# Substitutions in a nanobody designed against SdhE

The target was SdhE, an FAD assembly factor from Bacillota, and the sequence used may cover just one domain of it. The site combined a helix rich in lysine and arginine, an acidic loop, and a hydrophobic patch extending into the next helix.

Target sequence: MNQENTSFEKQKKLIARRNALKLFFVRFPDEDPIFLENLSTKQYEELFDLLLLGKNLEEIKKAILDIA

The binder was a 121-residue nanobody (VHH), numbered here sequentially along the chain rather than by an antibody scheme.

Starting sequence: EVQLLESGGGLVQPGGSLRLSCAASGFTLEDYTMYWVRQAPGKGPEWVSTIFDGDDLKYYADSVKGRFTISRDNSKNTLYLQMNSLRAEDTAVYYCAKGDGGATSIADLYRGQGTLVTVSS

Predicted structure:
Amino acid sequence: MNQENTSFEKQKKLIARRNALKLFFVRFPDEDPIFLENLSTKQYEELFDLLLLGKNLEEIKKAILDIA
Amino acid sequence: EVQLLESGGGLVQPGGSLRLSCAASGFTLEDYTMYWVRQAPGKGPEWVSTIFDGDDLKYYADSVKGRFTISRDNSKNTLYLQMNSLRAEDTAVYYCAKGDGGATSIADLYRGQGTLVTVSS
Repeated sequence: MNQENTSFEKQKKLIARRNALKLFFVRFPDEDPIFLENLSTKQYEELFDLLLLGKNLEEIKKAILDIA
Repeated sequence: EVQLLESGGGLVQPGGSLRLSCAASGFTLEDYTMYWVRQAPGKGPEWVSTIFDGDDLKYYADSVKGRFTISRDNSKNTLYLQMNSLRAEDTAVYYCAKGDGGATSIADLYRGQGTLVTVSS
């Protein structure tokens, strides 16, 4: 089975999503997660980094929308 | 055709419990992120809870954390919200809403007609 198949890539995304969402809700416990719903693995990883850097919600949303 | 039908609301005393149901048709519920959203009289929509597609990650607004539980039954294509230890401030119309990856506000998500929960002595 190719290591880049759907199972491997889905698992990578789910791990990145889990890590980013954990930190997101620590910082913004009452924010709805609508903009987090269907990000790429790269976007979840960037979200995690921006959260660690202490960026505010507006900065985070702008940066994530600029990653395509 | 995508449809969402909420049910299970009613009048309950503080401290009581209710279980809300959201029957989905026209799509496979487990493939989408799903939301519970509530709207109290005269207020804007308020996010209550989310269950993500894939790995069943569940998140809750702080105001309901520990009291409400989101779940789904894929064999019945139905989303649930178990509400325990209800308080007067939980009074609202409750909606289930379907994620589609394109909305930028919870107010813009497709949702059903809602089910009214009234918590009063």

Each variant was made from the best design so far, which I call the template, and compared with it. However plausible they look, all the structures and outcomes below were computed, not measured.

## F52W

The binder's F52, in CDR2, lay against the target's R17, L21 and P33. Replacing it with tryptophan was predicted to leave the nanobody about as able to bind as before.

W52 touched the same residues. The larger ring found no new partners in this background, which may be why it brought no benefit. The starting design remained the template.

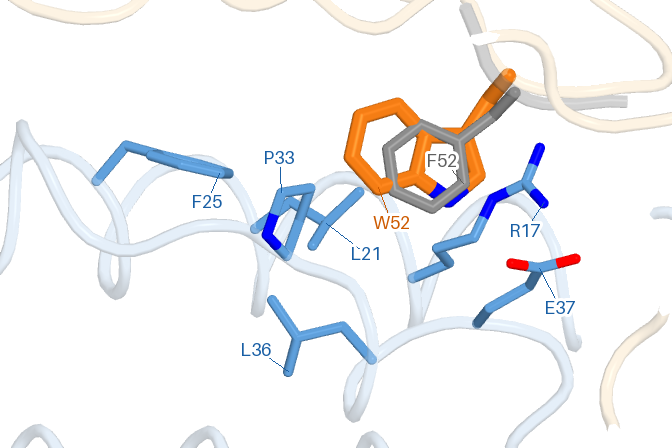
F52W near target residues R17, L21 and P33, with the old side chain in gray, the new one in orange and the target's residues in blue. In every panel, a dashed line is a polar contact in that particular model; some don't hold up in repeat predictions, and the text doesn't count them.

## L57I

This substitution changed the branching of a CDR2 leucine that rested on the target's R18. The computed verdict was a roughly equivalent binder.

I57 still met R18, and the binder's Y59 gained a hydrogen bond to the backbone of target K22. Either isomer seemed able to cover the arginine, and the substitution was not kept.

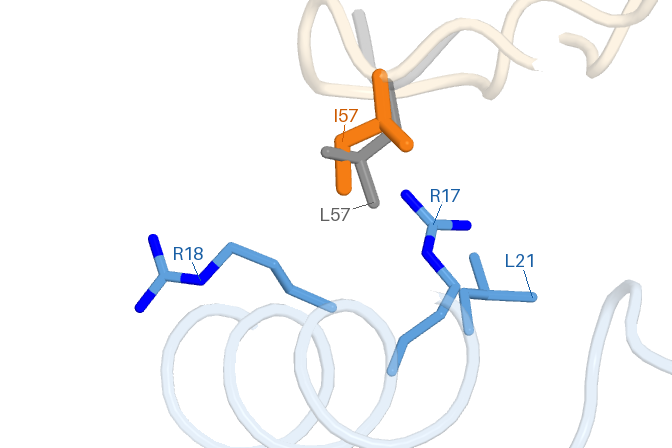
L57I beside the target's R17, R18 and L21.

## T33Y, Y59W and G99K

In the template, T33 of CDR1 sat against the target's E37, Y59 of CDR2 covered L21 and F25, and G99 of CDR3 grazed E37. When all three were enlarged, the modelled complex was far weaker.

The variant could not be placed reliably on the target, so there were no new contacts to interpret. Crowding was plausible, but no single substitution could be blamed.

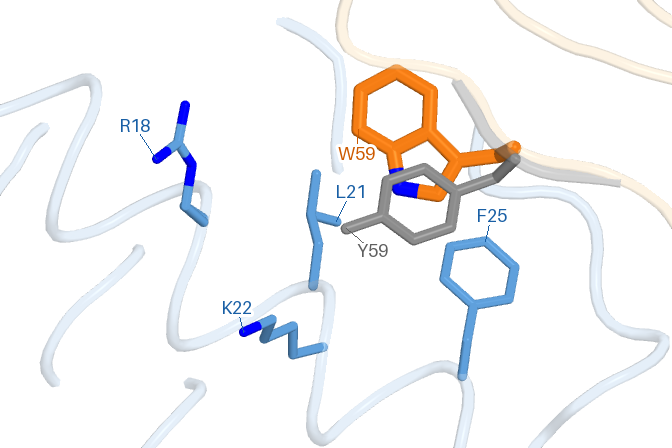
Y59W near the target's L21, K22 and F25, with the variant laid onto the earlier design's pose.

## T50I, D55E and L109F

The binder's T50 in CDR2 touched target P33, D55 in the same loop formed salt bridges with R17 and R18, and L109 in CDR3 met I34. In the prediction, this set of substitutions seemed to hurt binding badly.

No dependable binding mode emerged, leaving the cause unresolved. Even fairly conservative changes alter shape and reach, and together these may have been more than the interface could absorb.

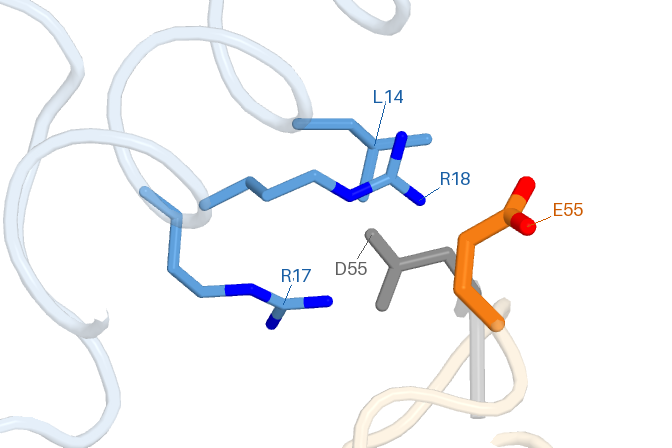
D55E with the target's L14, R17 and R18.

## T33R

Here only T33, the CDR1 residue resting on target E37, was changed. Given an arginine there, the nanobody was expected to bind worse.

Arginine beside glutamate might suggest a salt bridge, but the modelled placement was too uncertain to show one. The long, positive side chain may have fitted poorly so near the target's R17. The starting design was still the template.

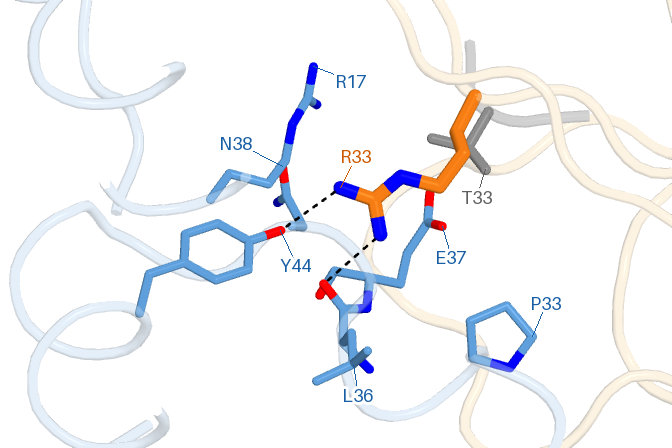
T33R among target residues including R17, E37 and N38.

## K58I, G99N and D100M

K58 in CDR2 had no consistent contact with the target. In CDR3, G99 only brushed target E37, while D100 made a backbone hydrogen bond to it. The predicted effect of the combination was affinity-enhancing.

N99 now lay against E37 and hydrogen-bonded to it, whereas neither I58 nor M100 engaged the target steadily. Elsewhere in CDR3, G101 lost its backbone bond to E37, and I106 took over from A103 on target I34. An asparagine amide is a good donor for a carboxylate, so N99 was a plausible contributor, though this variant could not separate the three substitutions. All three went into the new template.

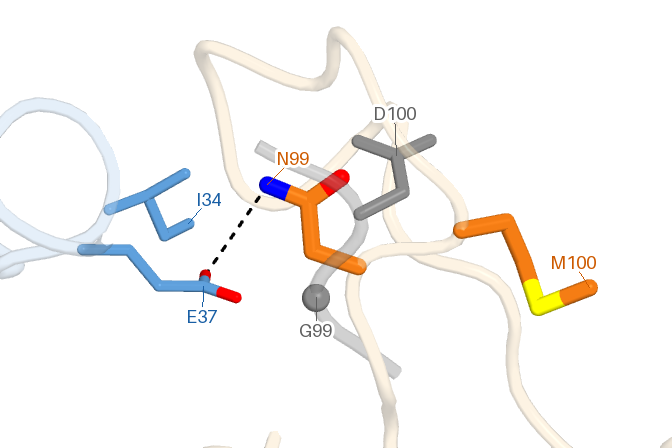
G99N and D100M next to the target's I34 and E37.

## D55Q

In the new template, the binder's D55 formed a salt bridge with target R17. A neutral glutamine was predicted to leave the ability to bind essentially unchanged.

Q55 made no lasting contact, so the salt bridge had apparently been worth little. That is common for exposed ion pairs, where water competes for both charges. The template kept D55.

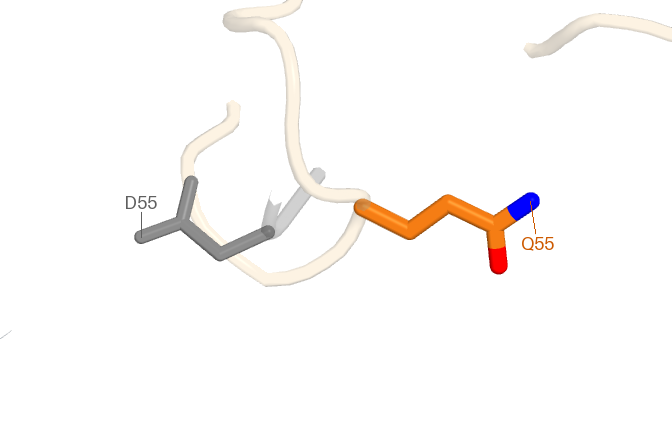
D55Q, with the old binder laid onto the new pose and no target residue close enough to be drawn.

## N99S

This variant shortened the CDR3 asparagine that both leaned on and hydrogen-bonded to target E37. It came out as an impaired binder in the prediction.

S99 kept a hydrogen bond but lost the packing. This suggested that asparagine's value lay partly in filling the space beside E37, and N99 stayed.

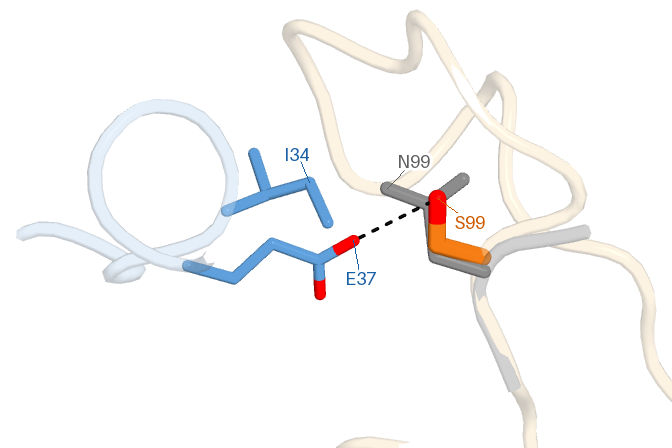
N99S beside target residues I34 and E37.

## Y59A, T104N and L109I

The binder's Y59 covered target L21 and F25. In CDR3, T104 skimmed target I34 and L109 sat against it. With these three substitutions introduced, the complex was predicted to be much weaker.

No trustworthy arrangement of the two chains was found. Stripping an aromatic ring from a hydrophobic patch was an obvious suspect, but the two changes near I34 could also have contributed.

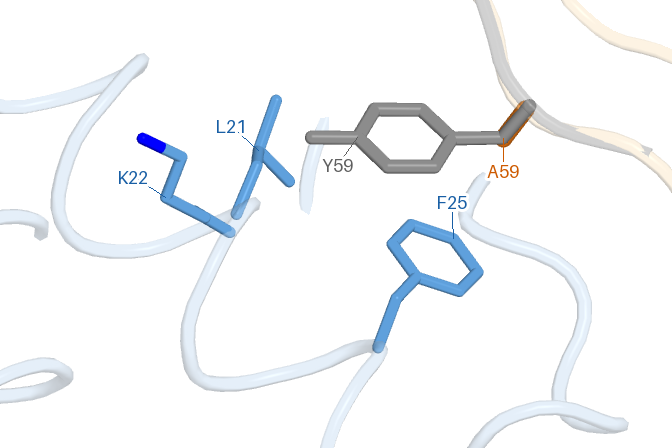
Y59A near the target's L21, K22 and F25, with the variant superimposed on the earlier design's pose.

## T50W

The small CDR2 threonine touching target P33 became a tryptophan. This appeared to hurt modelled binding.

W50 reached target F25 and L36 as well as P33, and the binder gained polar contacts from W47 to the E31 backbone, D56 to R18 and I106 to D32. However, framework residue W47 stopped packing against E31 and D32, and F52 came off P33. The bulky ring probably won its contacts at its neighbors' expense, so a longer contact list did not mean a better fit. T50 was retained.

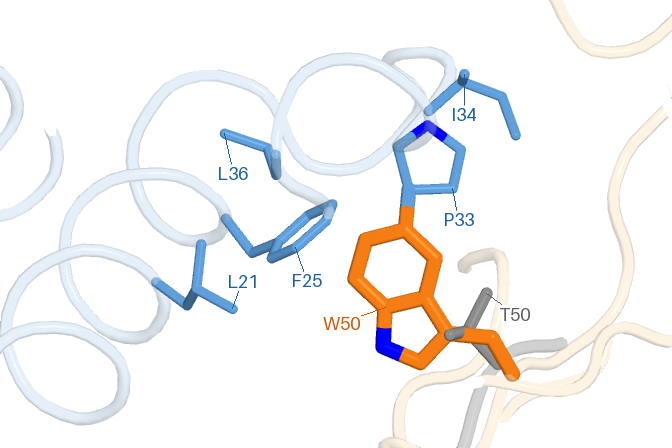
T50W with target residues including F25, P33 and L36.

## T33H, D55E and Y59M

These substitutions replaced the binder's T33 on target E37, D55 paired with R17, and Y59 over L21 and F25. A nanobody given all three was expected to bind far worse.

Its position on the target was uncertain, so contacts could not explain the result. Every variant that replaced Y59 had fared badly, but always with other substitutions present, which made the case for tyrosine circumstantial.

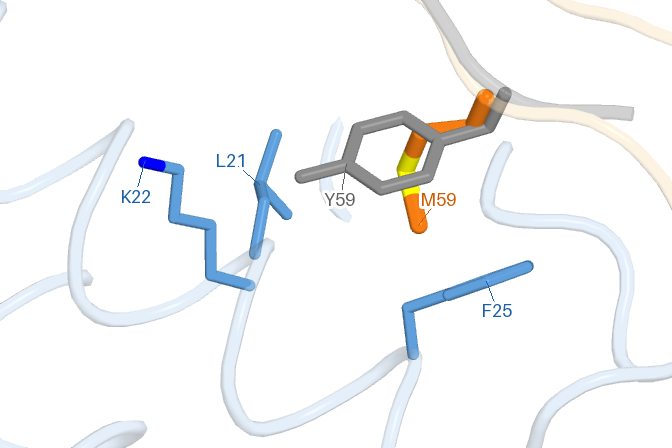
Y59M beside the target's L21, K22 and F25.

## F52W with I58, N99 and M100 present

The binder's F52 still touched target R17, L21 and P33, and tryptophan was now tried in the template carrying K58I, G99N and D100M. The prediction classed it as affinity-enhancing.

W52 kept those contacts and extended to L36 and E37. In CDR3, T104 settled against target F35 and L65, while I106 left D32 and I34. The same substitution had been neutral in the starting design, so the intervening changes presumably allowed a fit that used the whole indole ring. A neutral result in one background need not hold in another. W52 joined the template.

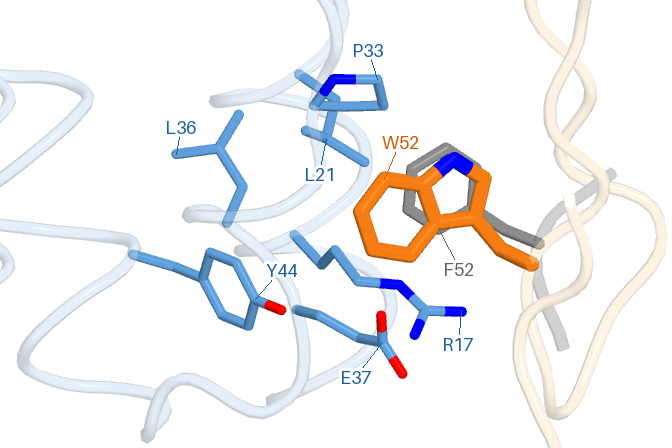
F52W among the target's R17, L21, P33, L36 and E37.

## T33K

The binder's T33, still resting on target E37, was changed to lysine. This was predicted to leave the nanobody much less able to bind.

K33 touched E37 without forming a salt bridge, and its positive charge sat close to target R17. The binder's T104 also lost F35 and L65, although I106 regained D32. Repulsion from R17 was a likely cause and would fit the T33R result too. Before pairing a charge with a target residue, it pays to check that residue's neighbors.

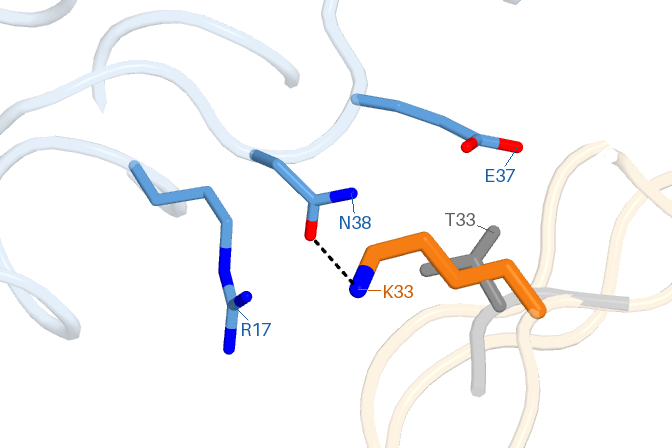
T33K near target residues R17, E37 and N38.

## W52D

Aspartate replaced the CDR2 tryptophan that spanned target R17, L21, P33, L36 and E37. The computed verdict was a severely impaired binder.

No reliable bound structure was obtained. Aspartate could in principle pair with R17, but it probably left the hydrophobic patch uncovered while bringing a negative charge near E37. W52 stayed.

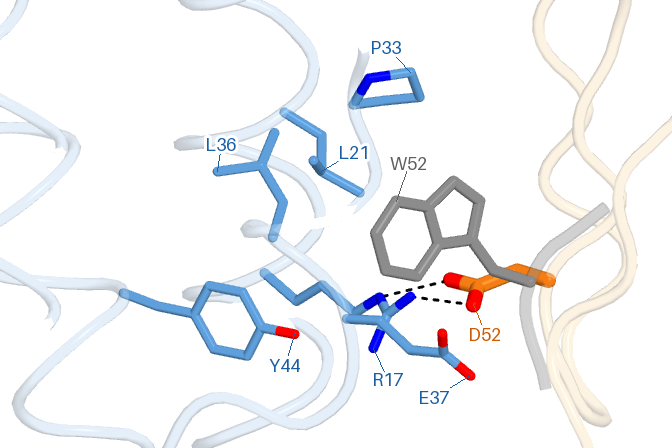
W52D with the target's R17, L21, P33, L36 and E37.

## D53W

D53 in CDR2 held target R17 through both a salt bridge and a backbone hydrogen bond. When tryptophan was introduced there, the modelled complex was tighter.

W53 gave up the salt bridge, kept the backbone bond, and lay against K10, K13 and L14 on the target's basic helix. Lysines have long hydrocarbon stems, and alongside a leucine they can offer a good surface for an aromatic ring. That packing probably outweighed the lost ion pair. W53 was carried forward.

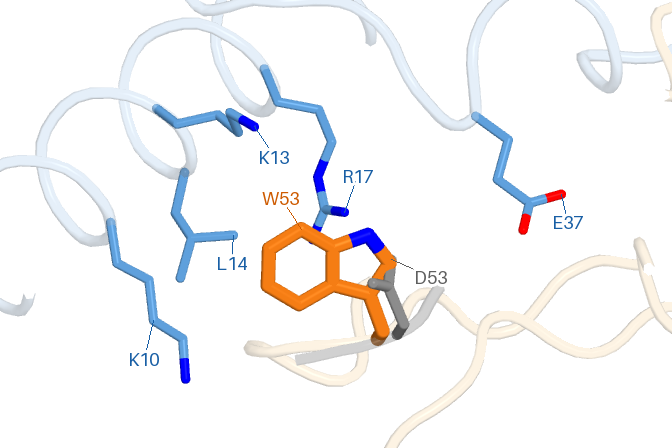
D53W beside the target's K10, K13, L14 and R17.

## W52F, W53A and D108G

The binder's W52 covered the patch around target P33, W53 lay along K10, K13 and L14, and D108 in CDR3 had no regular partner on the target. Shrinking all three seemed to hurt predicted binding greatly.

F52 no longer reached L36 or E37, A53 kept only the backbone bond to R17, and G108 made no steady contact. The binder's L57 also lost target L21. Reduced aromatic coverage was the likeliest explanation, although the glycine may have loosened CDR3 as well. The template was unchanged.

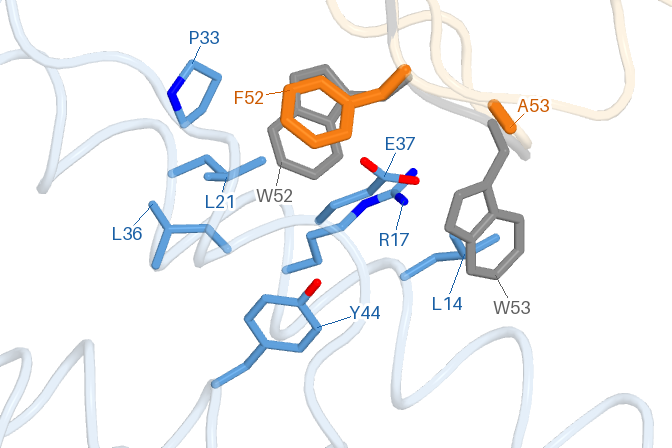
W52F and W53A with target residues including L14, R17, L21, P33 and L36.

## W52P

Here proline replaced the binder's W52, whose ring contacted target R17, L21, P33, L36 and E37. With this substitution, the nanobody was expected to bind far worse.

P52 made only glancing contact with R17. The binder's L57 shifted from L21 to K22, Y59 lost its hydrogen bond to the K22 backbone, and D56 gained a salt bridge to R18. As with aspartate, losing the large ring probably mattered most, and proline may also have strained the loop. The variant was dropped.

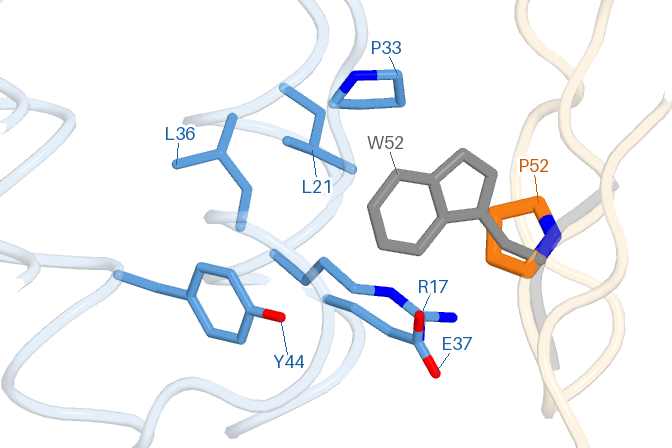
W52P among the target's R17, L21, P33, L36 and E37.

## The resulting design

The best design overall was the template produced by D53W. It carried F52W, D53W, K58I, G99N and D100M, had a confidently modelled interface, and was predicted to bind far better than the starting nanobody.

Final sequence: EVQLLESGGGLVQPGGSLRLSCAASGFTLEDYTMYWVRQAPGKGPEWVSTIWWGDDLIYYADSVKGRFTISRDNSKNTLYLQMNSLRAEDTAVYYCAKNMGGATSIADLYRGQGTLVTVSS

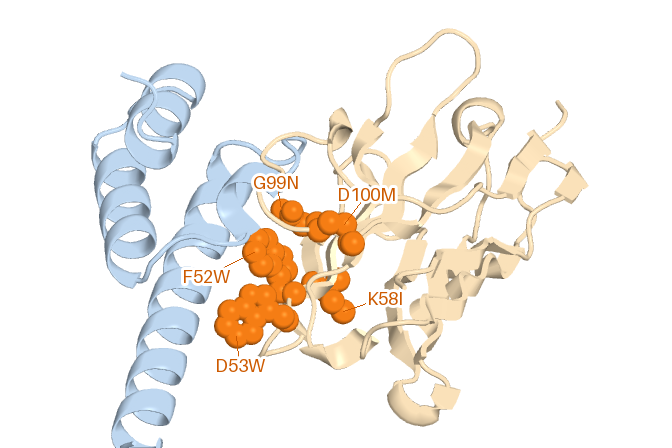
The whole final complex, with the target in pale blue, the binder in pale orange and the side chains that differ from the start as orange spheres.

## What this target wants from a binder

The predictions favored large aromatics at two adjacent CDR2 positions. Tryptophan at 52 covered target R17, L21, P33, L36 and E37, though it beat phenylalanine only once I58, N99 and M100 were present. Tryptophan at 53 extended the interface to K10, K13 and L14. In CDR3, asparagine at 99 did better than serine, apparently because it supplied packing as well as a hydrogen bond to E37.

Around these, the binder's Y35 engaged target P33, I34 and E37, W47 lay across F25 and the acidic loop, and D62 met P29 and D30, but none was varied. Y59 on L21 and F25, T104 on F35 and L65, and L109 on I34 were changed only in combinations, so keeping them is prudent, although their individual value was not established.

The predictions disfavored a positive charge at binder position 33, tryptophan's bulk at 50, and aspartate or proline at 52. Threonine remained the preferred residue at both 33 and 50. Salt bridges from 53 and 55 appeared dispensable: for all its charged residues, this site seemed mainly to reward close hydrophobic and aromatic packing, supported by well-placed hydrogen bonds.